Designing a minibinder against a PAS domain-containing protein

The target was a PAS domain-containing protein from Pseudomonadota, possibly a single domain of it.

Target sequence: MSTASQPRGLLTHLRLRRRDAHLEGRLAAIERSQAVIEFDLDGTILDANANFLDAFGCRLEDVRGRHHRMFVDADEAAGEGYREFWRALGRGEFLSGQFRRLRPDGREVWLQATYNPLFDDAGRPVRVVKFASDITAQKQRDLDTGGQIAAIEQAMAVI

Starting binder sequence: DKAIEKLKKVAKKYLDKLDGETRERAMDFVQSILEEVEKNPGDPLEAQEILYMIFQSLLMQQS

Structure prediction before any mutation:
């Protein structure tokens, strides 16, 4: 019996470890770039990662158990649209878009995000996970550019 | 089983939102996740979270 059988077994382990490590490395890189927060179906905050907490300037202990509405403009949070937003998620609907949110200190945060229901084995929604990217800086530059374009168009129209 | 079928339905919904090159990369990711779930079923909710995280990242890259 040659020792070649040991290299084949070792190679199989190395391929699985490399593939597992490569996949894990790719996922970790993605996770480092994304704000993540989890809710129950009524909007109660269950968990959030460091990126989310940093974007909102808060600590997990200060937000866990509170409601998602703490980050939403008070008029919007009181509206029927906001109630339907959570009812839709509770029915298992996926919601995505750009959302204006408020930090606890009142400062604005813009998020490009998806709200994704998590389903149990029976196919029922049981939680919601939100994945988001902070686009506040890009949104601010877009608003500034839009104002400059509008001013230029107004000046051109006078001519 | 039902967990795998659910992951495939979620993946298809998001794959349809991606352009061709990004969609091709996403399909490779999805296949890798499905294979890992079959080998190590683990928490099916966690697999769904990972899939959603990948798609969000790819959507941001596309735009």

Every structure and binding effect here was computed rather than measured, so take each as a prediction.

1. The first candidate made two binder changes, Y14K and S57P. Y14 had rested on target F94 and hydrogen-bonded to N116, while S57 had touched target I30. Introduced into the parent sequence, meaning the best design so far, the pair produced a loss in predicted binding. No reliable pose emerged. Losing the aromatic ring could have hurt, as could putting proline in the third helix.

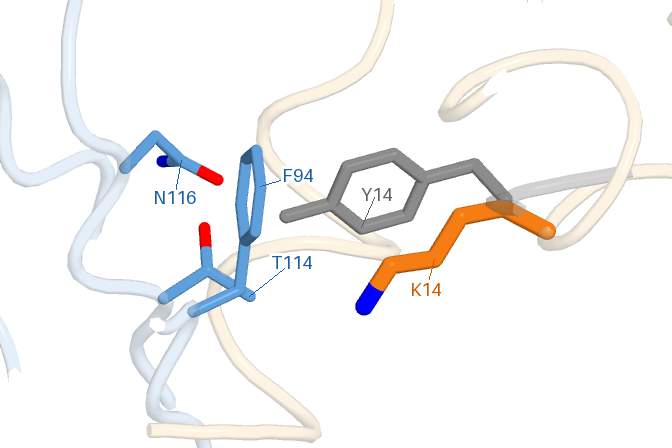
Y14K laid onto the earlier pose near target F94, T114 and N116, with the old side chain gray, the new one orange and target residues blue. Dashes in these pictures mark polar contacts in a single prediction; the description keeps to bonds found in a majority of the models.

2. Next came K17E and L45K. Binder K17 had no stable contact, and L45 lay against target L118 and V126. If I had to sum up the prediction in a word, it'd be neutral, and the parent sequence stayed. E17 found no partner and K45 only grazed the target, but added packing by binder Q48 and Q56 may have compensated.

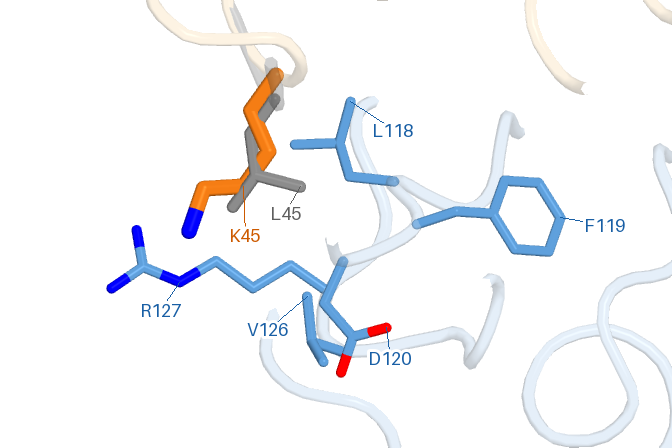
L45K beside target L118, F119 and V126.

3. This candidate combined Q48M and M53I. Binder Q48 had touched target L118 and hydrogen-bonded to the F119 backbone, while M53 had lain against target L27, I30, E31 and F131. Predicted affinity versus the parent sequence was far lower, and the binder could not be placed with confidence. Methionine cannot reproduce glutamine's hydrogen bonding, and branched isoleucine may have fitted poorly.

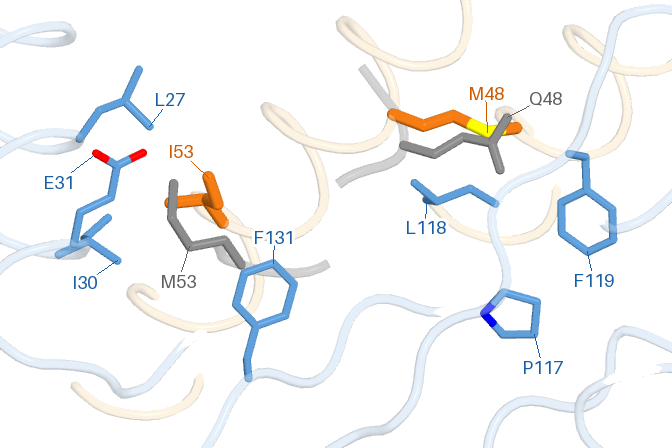
M53I and Q48M with target L27, I30, L118, F119 and F131.

4. Then came A3M and M53G. Binder A3, in the first helix, had no lasting contact, whereas M53 sat against target L27, I30, E31 and F131. Together the changes produced a large gain in predicted binding, and this became the parent sequence. The pose shifted: M3 met target F119, D120 and D121, and the G53 backbone hydrogen-bonded to target Q34. Binder K2, K6 and V10 also gained contacts around that F119 region. Methionine perhaps anchored the first helix while glycine let the third reseat, though I can't divide the credit.

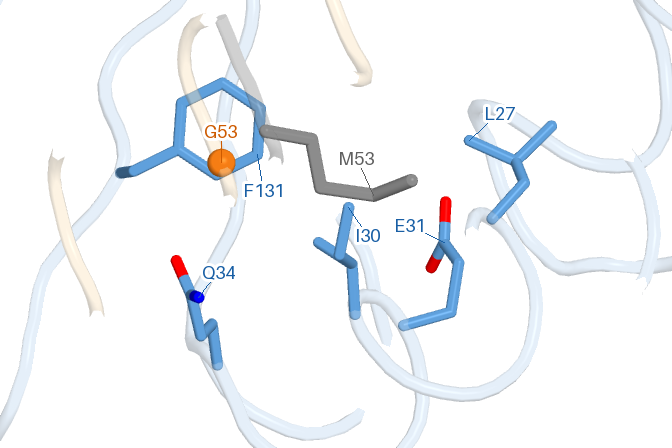
M53G among target L27, I30, E31, Q34 and F131.

5. Now take N40S and E46R. Binder N40, in a loop, had no regular partner, and E46 only brushed target L14 and R18. In a word, the prediction was neutral, so neither was kept. S40 hydrogen-bonded to target R19 and R46 formed a salt bridge with target E24, but binder G53 lost its hydrogen bond. Exposed polar pairs compete with water, which may be why they added so little.

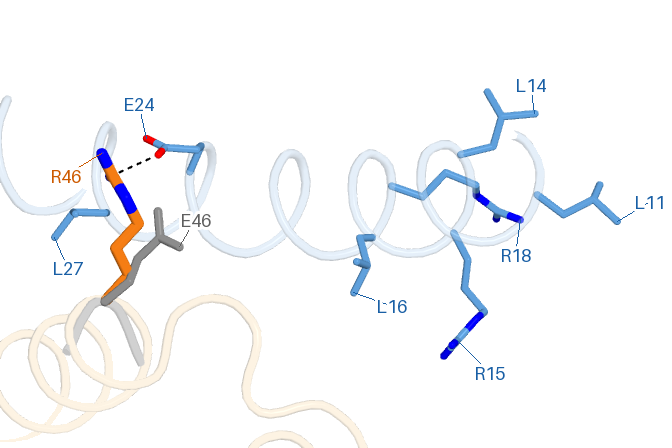
E46R near target L14, R18 and E24.

6. L7I and K17L both altered the first helix, where L7 had no steady partner and K17 now touched target F94. For this candidate, predicted affinity fell below that of the parent sequence. I7 skimmed target F119, and L17 still met F94. Binder Q48, Y52 and Q56 each lost an interaction, so the cost may have arisen on the third helix.

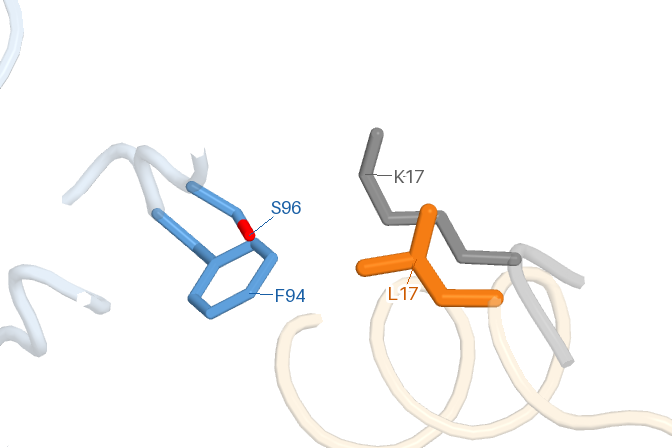
K17L beside target F94 and S96.

7. We then had E49V and Y52F. Binder E49 had touched target L11 and L118, close to the like-charged E38. Binder Y52 had contacted target N116, P117, L118 and F131, hydrogen-bonding to the P117 backbone. These changes produced a loss in predicted binding. V49 met target L10, L14 and L118, while F52 lost P117. Removing the charge repulsion apparently did not offset the losses, which included binder I50's contact with target L27.

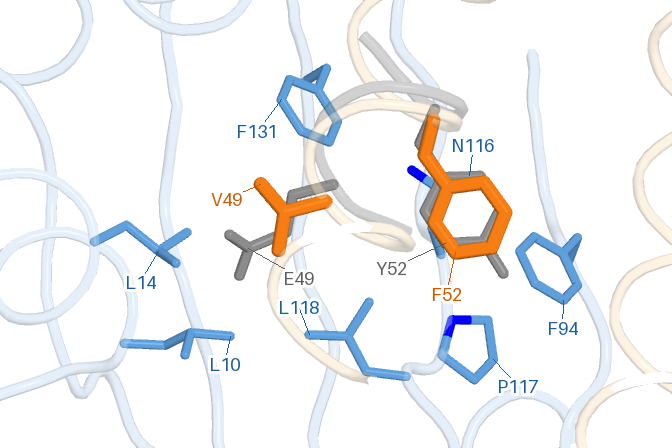
Y52F and E49V with target L10, L14, P117, L118 and F131.

8. The next pair was M3I and V10I. Binder M3 had lain on target F119, D120 and D121, and V10 on target F94 and F119. I'd sum up this prediction as much worse. Neither isoleucine held a contact, and binder K2 and K6 came away from target A122 and G123. The first helix seemed to need particular shapes, beyond hydrophobicity alone.

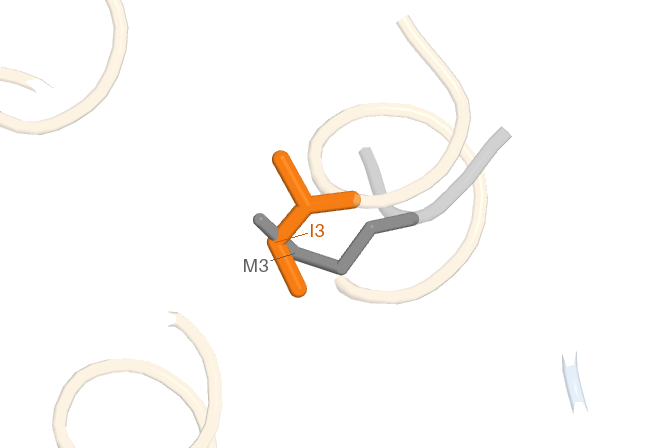
M3I with the old binder laid onto the new pose, and no target residue close enough to draw.

9. This candidate carried D1N and Q48Y. Binder D1 had only grazed target D121, while Q48 touched target L118 and F119 and hydrogen-bonded to the latter's backbone. Predicted affinity versus the parent sequence was far lower, with no dependable pose. I suspect the bulky tyrosine could not replace the amide, though D1N was never tested alone.

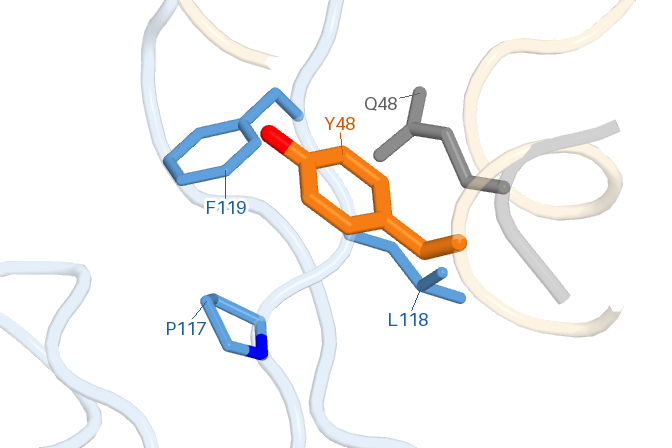
Q48Y laid onto the earlier pose beside target P117, L118 and F119.

10. Consider Y14F and Q56M. Binder Y14 had contacted target F94, T114 and N116, hydrogen-bonding to N116. Binder Q56 had touched target Q34 and F131 and hydrogen-bonded to Q112 and T114. The pair produced a large loss in predicted binding. In a shifted pose, F14 kept only F94, and M56 met Q34, Q112, F131 and A132. Binder M3 and V10 left target F119. Removing both polar groups may have let the binder slide.

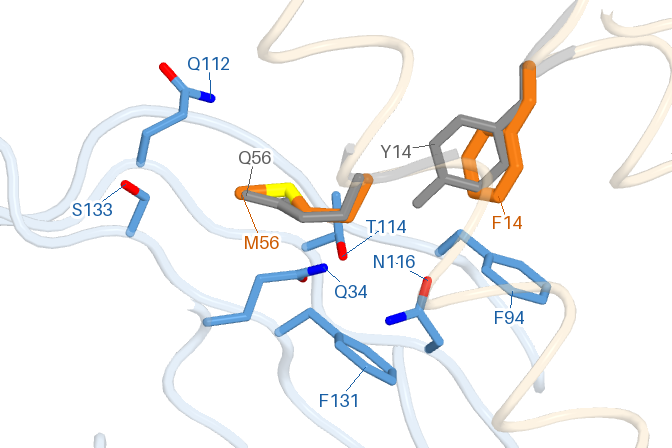
Q56M and Y14F near target Q34, F94, T114, N116 and F131, with the old binder laid onto the new pose.

11. Next were V10A and E46F. Binder V10 had rested on target F94 and F119, and E46 had scarcely reached target L14 and R18. Put briefly, the prediction was much worse. F46 found target L23, E24 and L27, but A10 kept only F94, and binder M3 lost target F119 and D120. The new aromatic contacts probably could not make up for a loosened first helix.

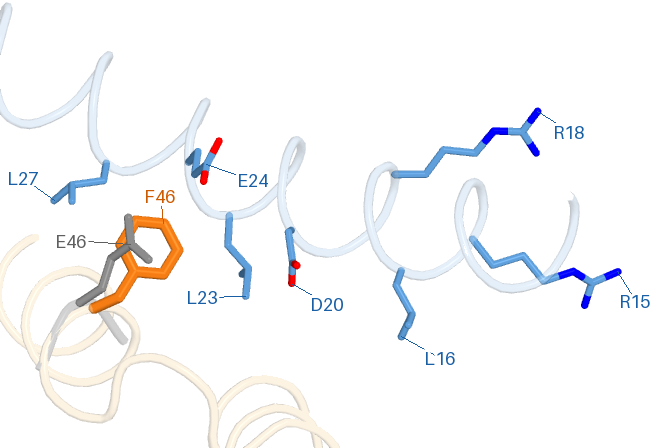
E46F near target L23, E24 and L27.

12. Here the changes were L34V and Q56F. Binder L34, in the second helix, had no lasting target contact, while Q56 touched target Q34 and F131 and hydrogen-bonded to Q112 and T114. Predicted affinity was lower than for the parent sequence. V34 stayed off the target, and F56 spread across target Q34, Q112, A113, T114, F131, A132 and S133. Binder M3 lost target F119, however, and G53 lost its hydrogen bond, which may have outweighed that packing.

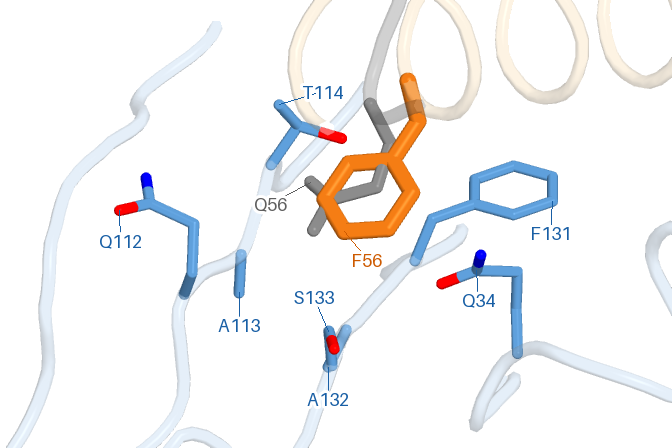
Q56F among target Q34, Q112, T114 and F131.

13. Another candidate paired L7I with Q56F. Binder L7 had no regular partner, and Q56 had those same contacts with target Q34, Q112, T114 and F131. Introduced together, they produced a gain in predicted binding and became the parent sequence. F56 covered the same broad patch, and I7 brushed target F119. Binder V10 gained target P117, and Y14 gained a hydrogen bond to target T114. Each change had lost in other company, so the ring's value seemed to depend on how the first helix sat.

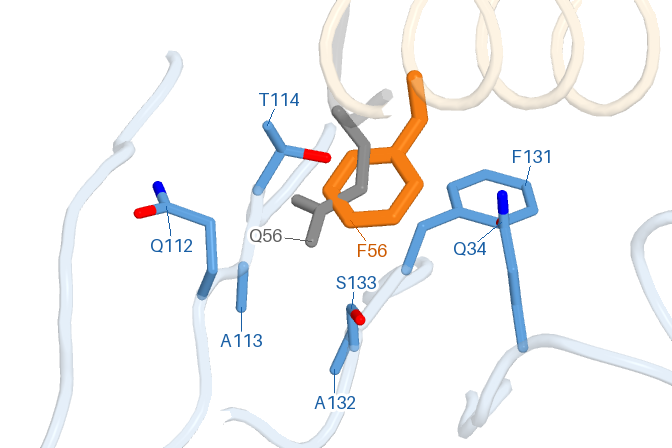
Q56F with target Q112, A113, T114, F131, A132 and S133.

14. Then came L34V with Y52F. Binder L34 still lacked a target partner, and Y52 touched target N116, L118 and F131. My one word for this prediction would be neutral, and the parent sequence stood. V34 made no contact, while F52 retained N116 and L118. The tyrosine's hydrogen bond to target P117 had already gone from the parent sequence, perhaps leaving its hydroxyl dispensable.

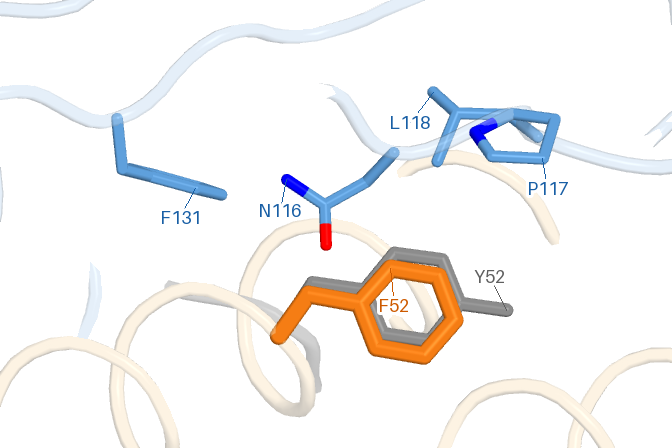
Y52F near target N116, P117, L118 and F131.

15. L45E and F56T both altered the third helix. Binder L45 had lain on target L118 and V126, and F56 across the patch around target T114 and F131. This candidate had lower predicted affinity than the parent sequence. E45 formed a salt bridge with target R127, while T56 touched only T114 and F131, hydrogen-bonding to the former. These polar gains apparently did not repay the lost packing.

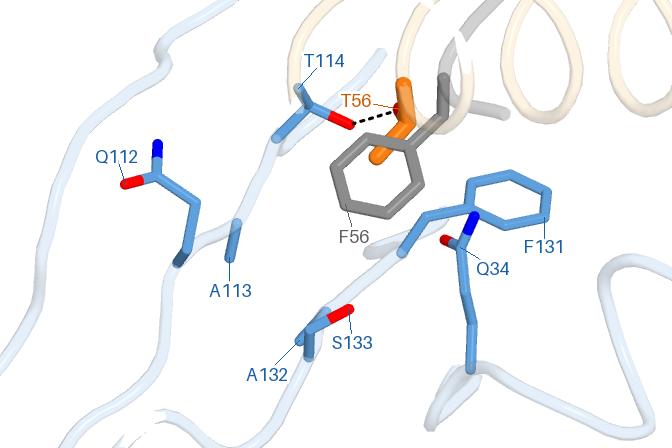
F56T with target Q34, T114 and F131.

16. L45K and F56Q replaced the same binder leucine, beside target L118 and V126, and the same ring, over target T114 and F131. They produced a loss in predicted binding. K45 touched L118 and formed a salt bridge with target E38, and Q56 recovered its hydrogen bonds. Binder V10 and Y14 lost their recently gained interactions. Since L45K had appeared in a neutral pair earlier, I lean toward the missing ring as the cause.

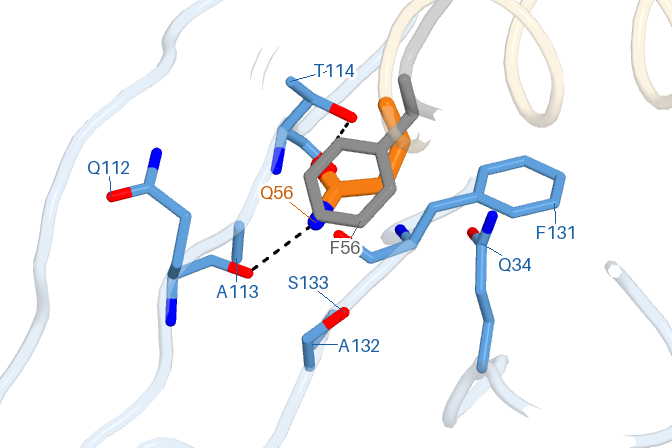
F56Q with target Q34, Q112, T114 and F131.

17. Now consider M3S and I50T. Binder M3 had contacted target F119, D120 and D121, and I50 had lain against target L23 and L27. I'd call the prediction much worse. S3 hardly reached its former partners, and T50 held no contact. Smaller, polar side chains probably weakened two separate footholds at once.

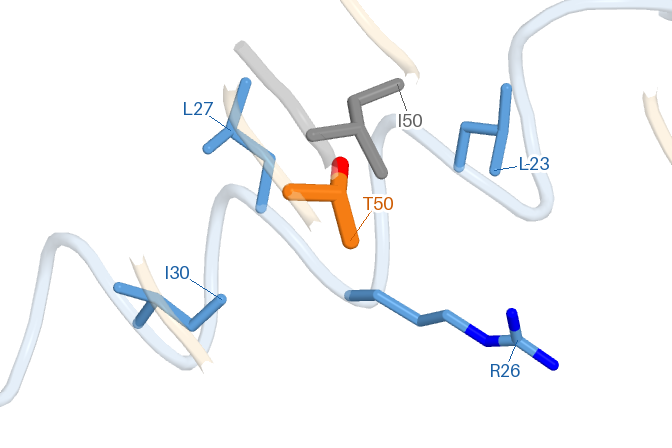
I50T near target L23, R26, L27 and I30.

18. This candidate introduced Q48R and F56Y. Binder Q48 had touched target L118 and hydrogen-bonded to the F119 backbone, while F56 covered the patch around target F131. Predicted affinity versus the parent sequence was far lower, and no trustworthy pose appeared. The added hydroxyl may have crowded that patch, but every candidate replacing Q48 had lost its pose, which made arginine a suspect too.

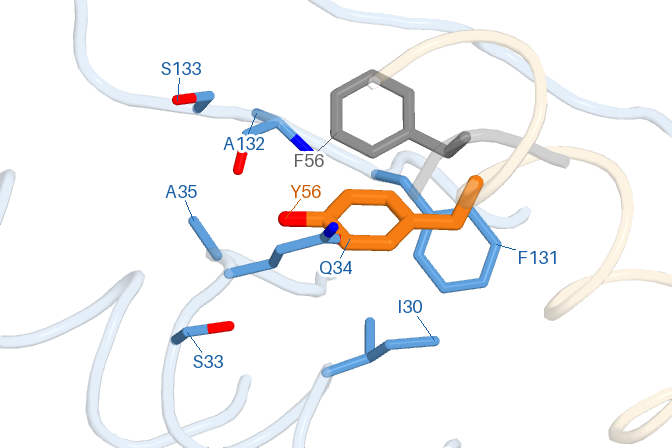
F56Y laid onto the earlier pose near target I30, Q34, F131 and S133.

19. We also had I50V and F55L. Binder I50 had rested on target L23 and L27, while F55 had no stable target contact. The pair produced a gain in predicted binding and became the parent sequence. V50 kept both leucines, and L55 stayed off the target. Binder I54 gained target I30, and K6 traded packing on target G123 for a hydrogen bond to its backbone. Smaller hydrophobic side chains may have let the helices settle, though neither change was isolated.

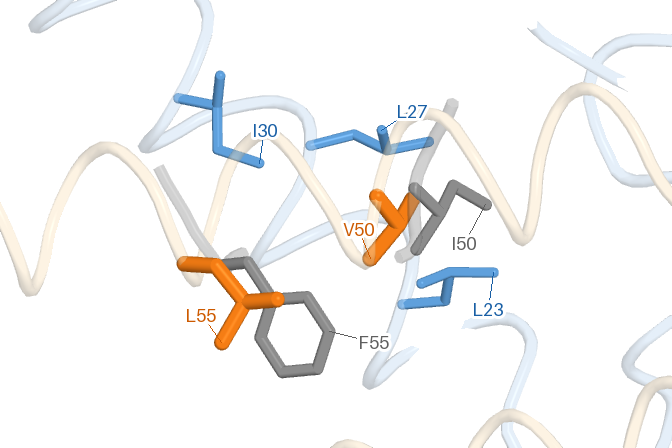
I50V and F55L with target L23, L27 and I30.

That candidate was the best overall, with a confidently modeled interface and far better predicted binding than the start. It carried A3M, L7I, I50V, M53G, F55L and Q56F.

Final binder sequence: DKMIEKIKKVAKKYLDKLDGETRERAMDFVQSILEEVEKNPGDPLEAQEVLYGILFSLLMQQS

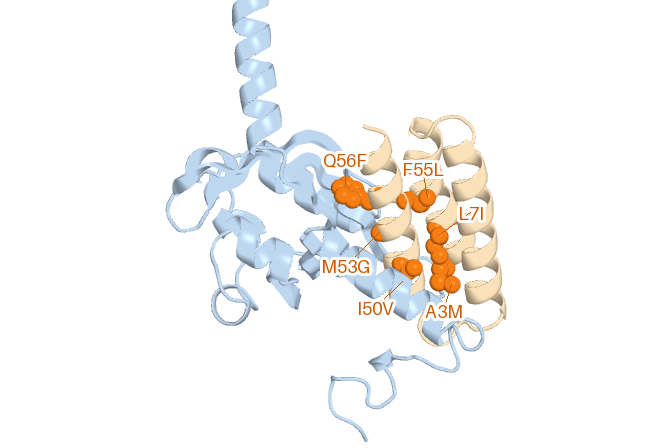
The whole final complex, with the target pale blue, the binder pale orange and side chains that differ from the start as orange spheres.

So what did this target want? Changes always came in pairs, so preferences at single positions remain inferences. On the binder's first helix, the predictions favored a long, flexible methionine at 3 against target F119 to D121, and valine at 10 against target F94 and P117. They also favored tyrosine at 14, with its ring on target F94 and hydrogen bonds to T114 and N116.

On the third helix, they favored glutamine at 48 for the target's F119 backbone, a compact hydrophobic residue at 50 for target L23 and L27, and an aromatic ring at 52 beside target N116 and L118. Glycine at 53 accompanied the large gain, and phenylalanine at 56 suited the patch around target F131 when paired with isoleucine at 7.

The predictions argued against replacing binder Q48 or Y14, putting proline in the third helix, or trading packing for small polar groups and exposed salt bridges. Above all, they favored keeping the first and third helices seated together, since new contacts on one seldom made up for loosening the other.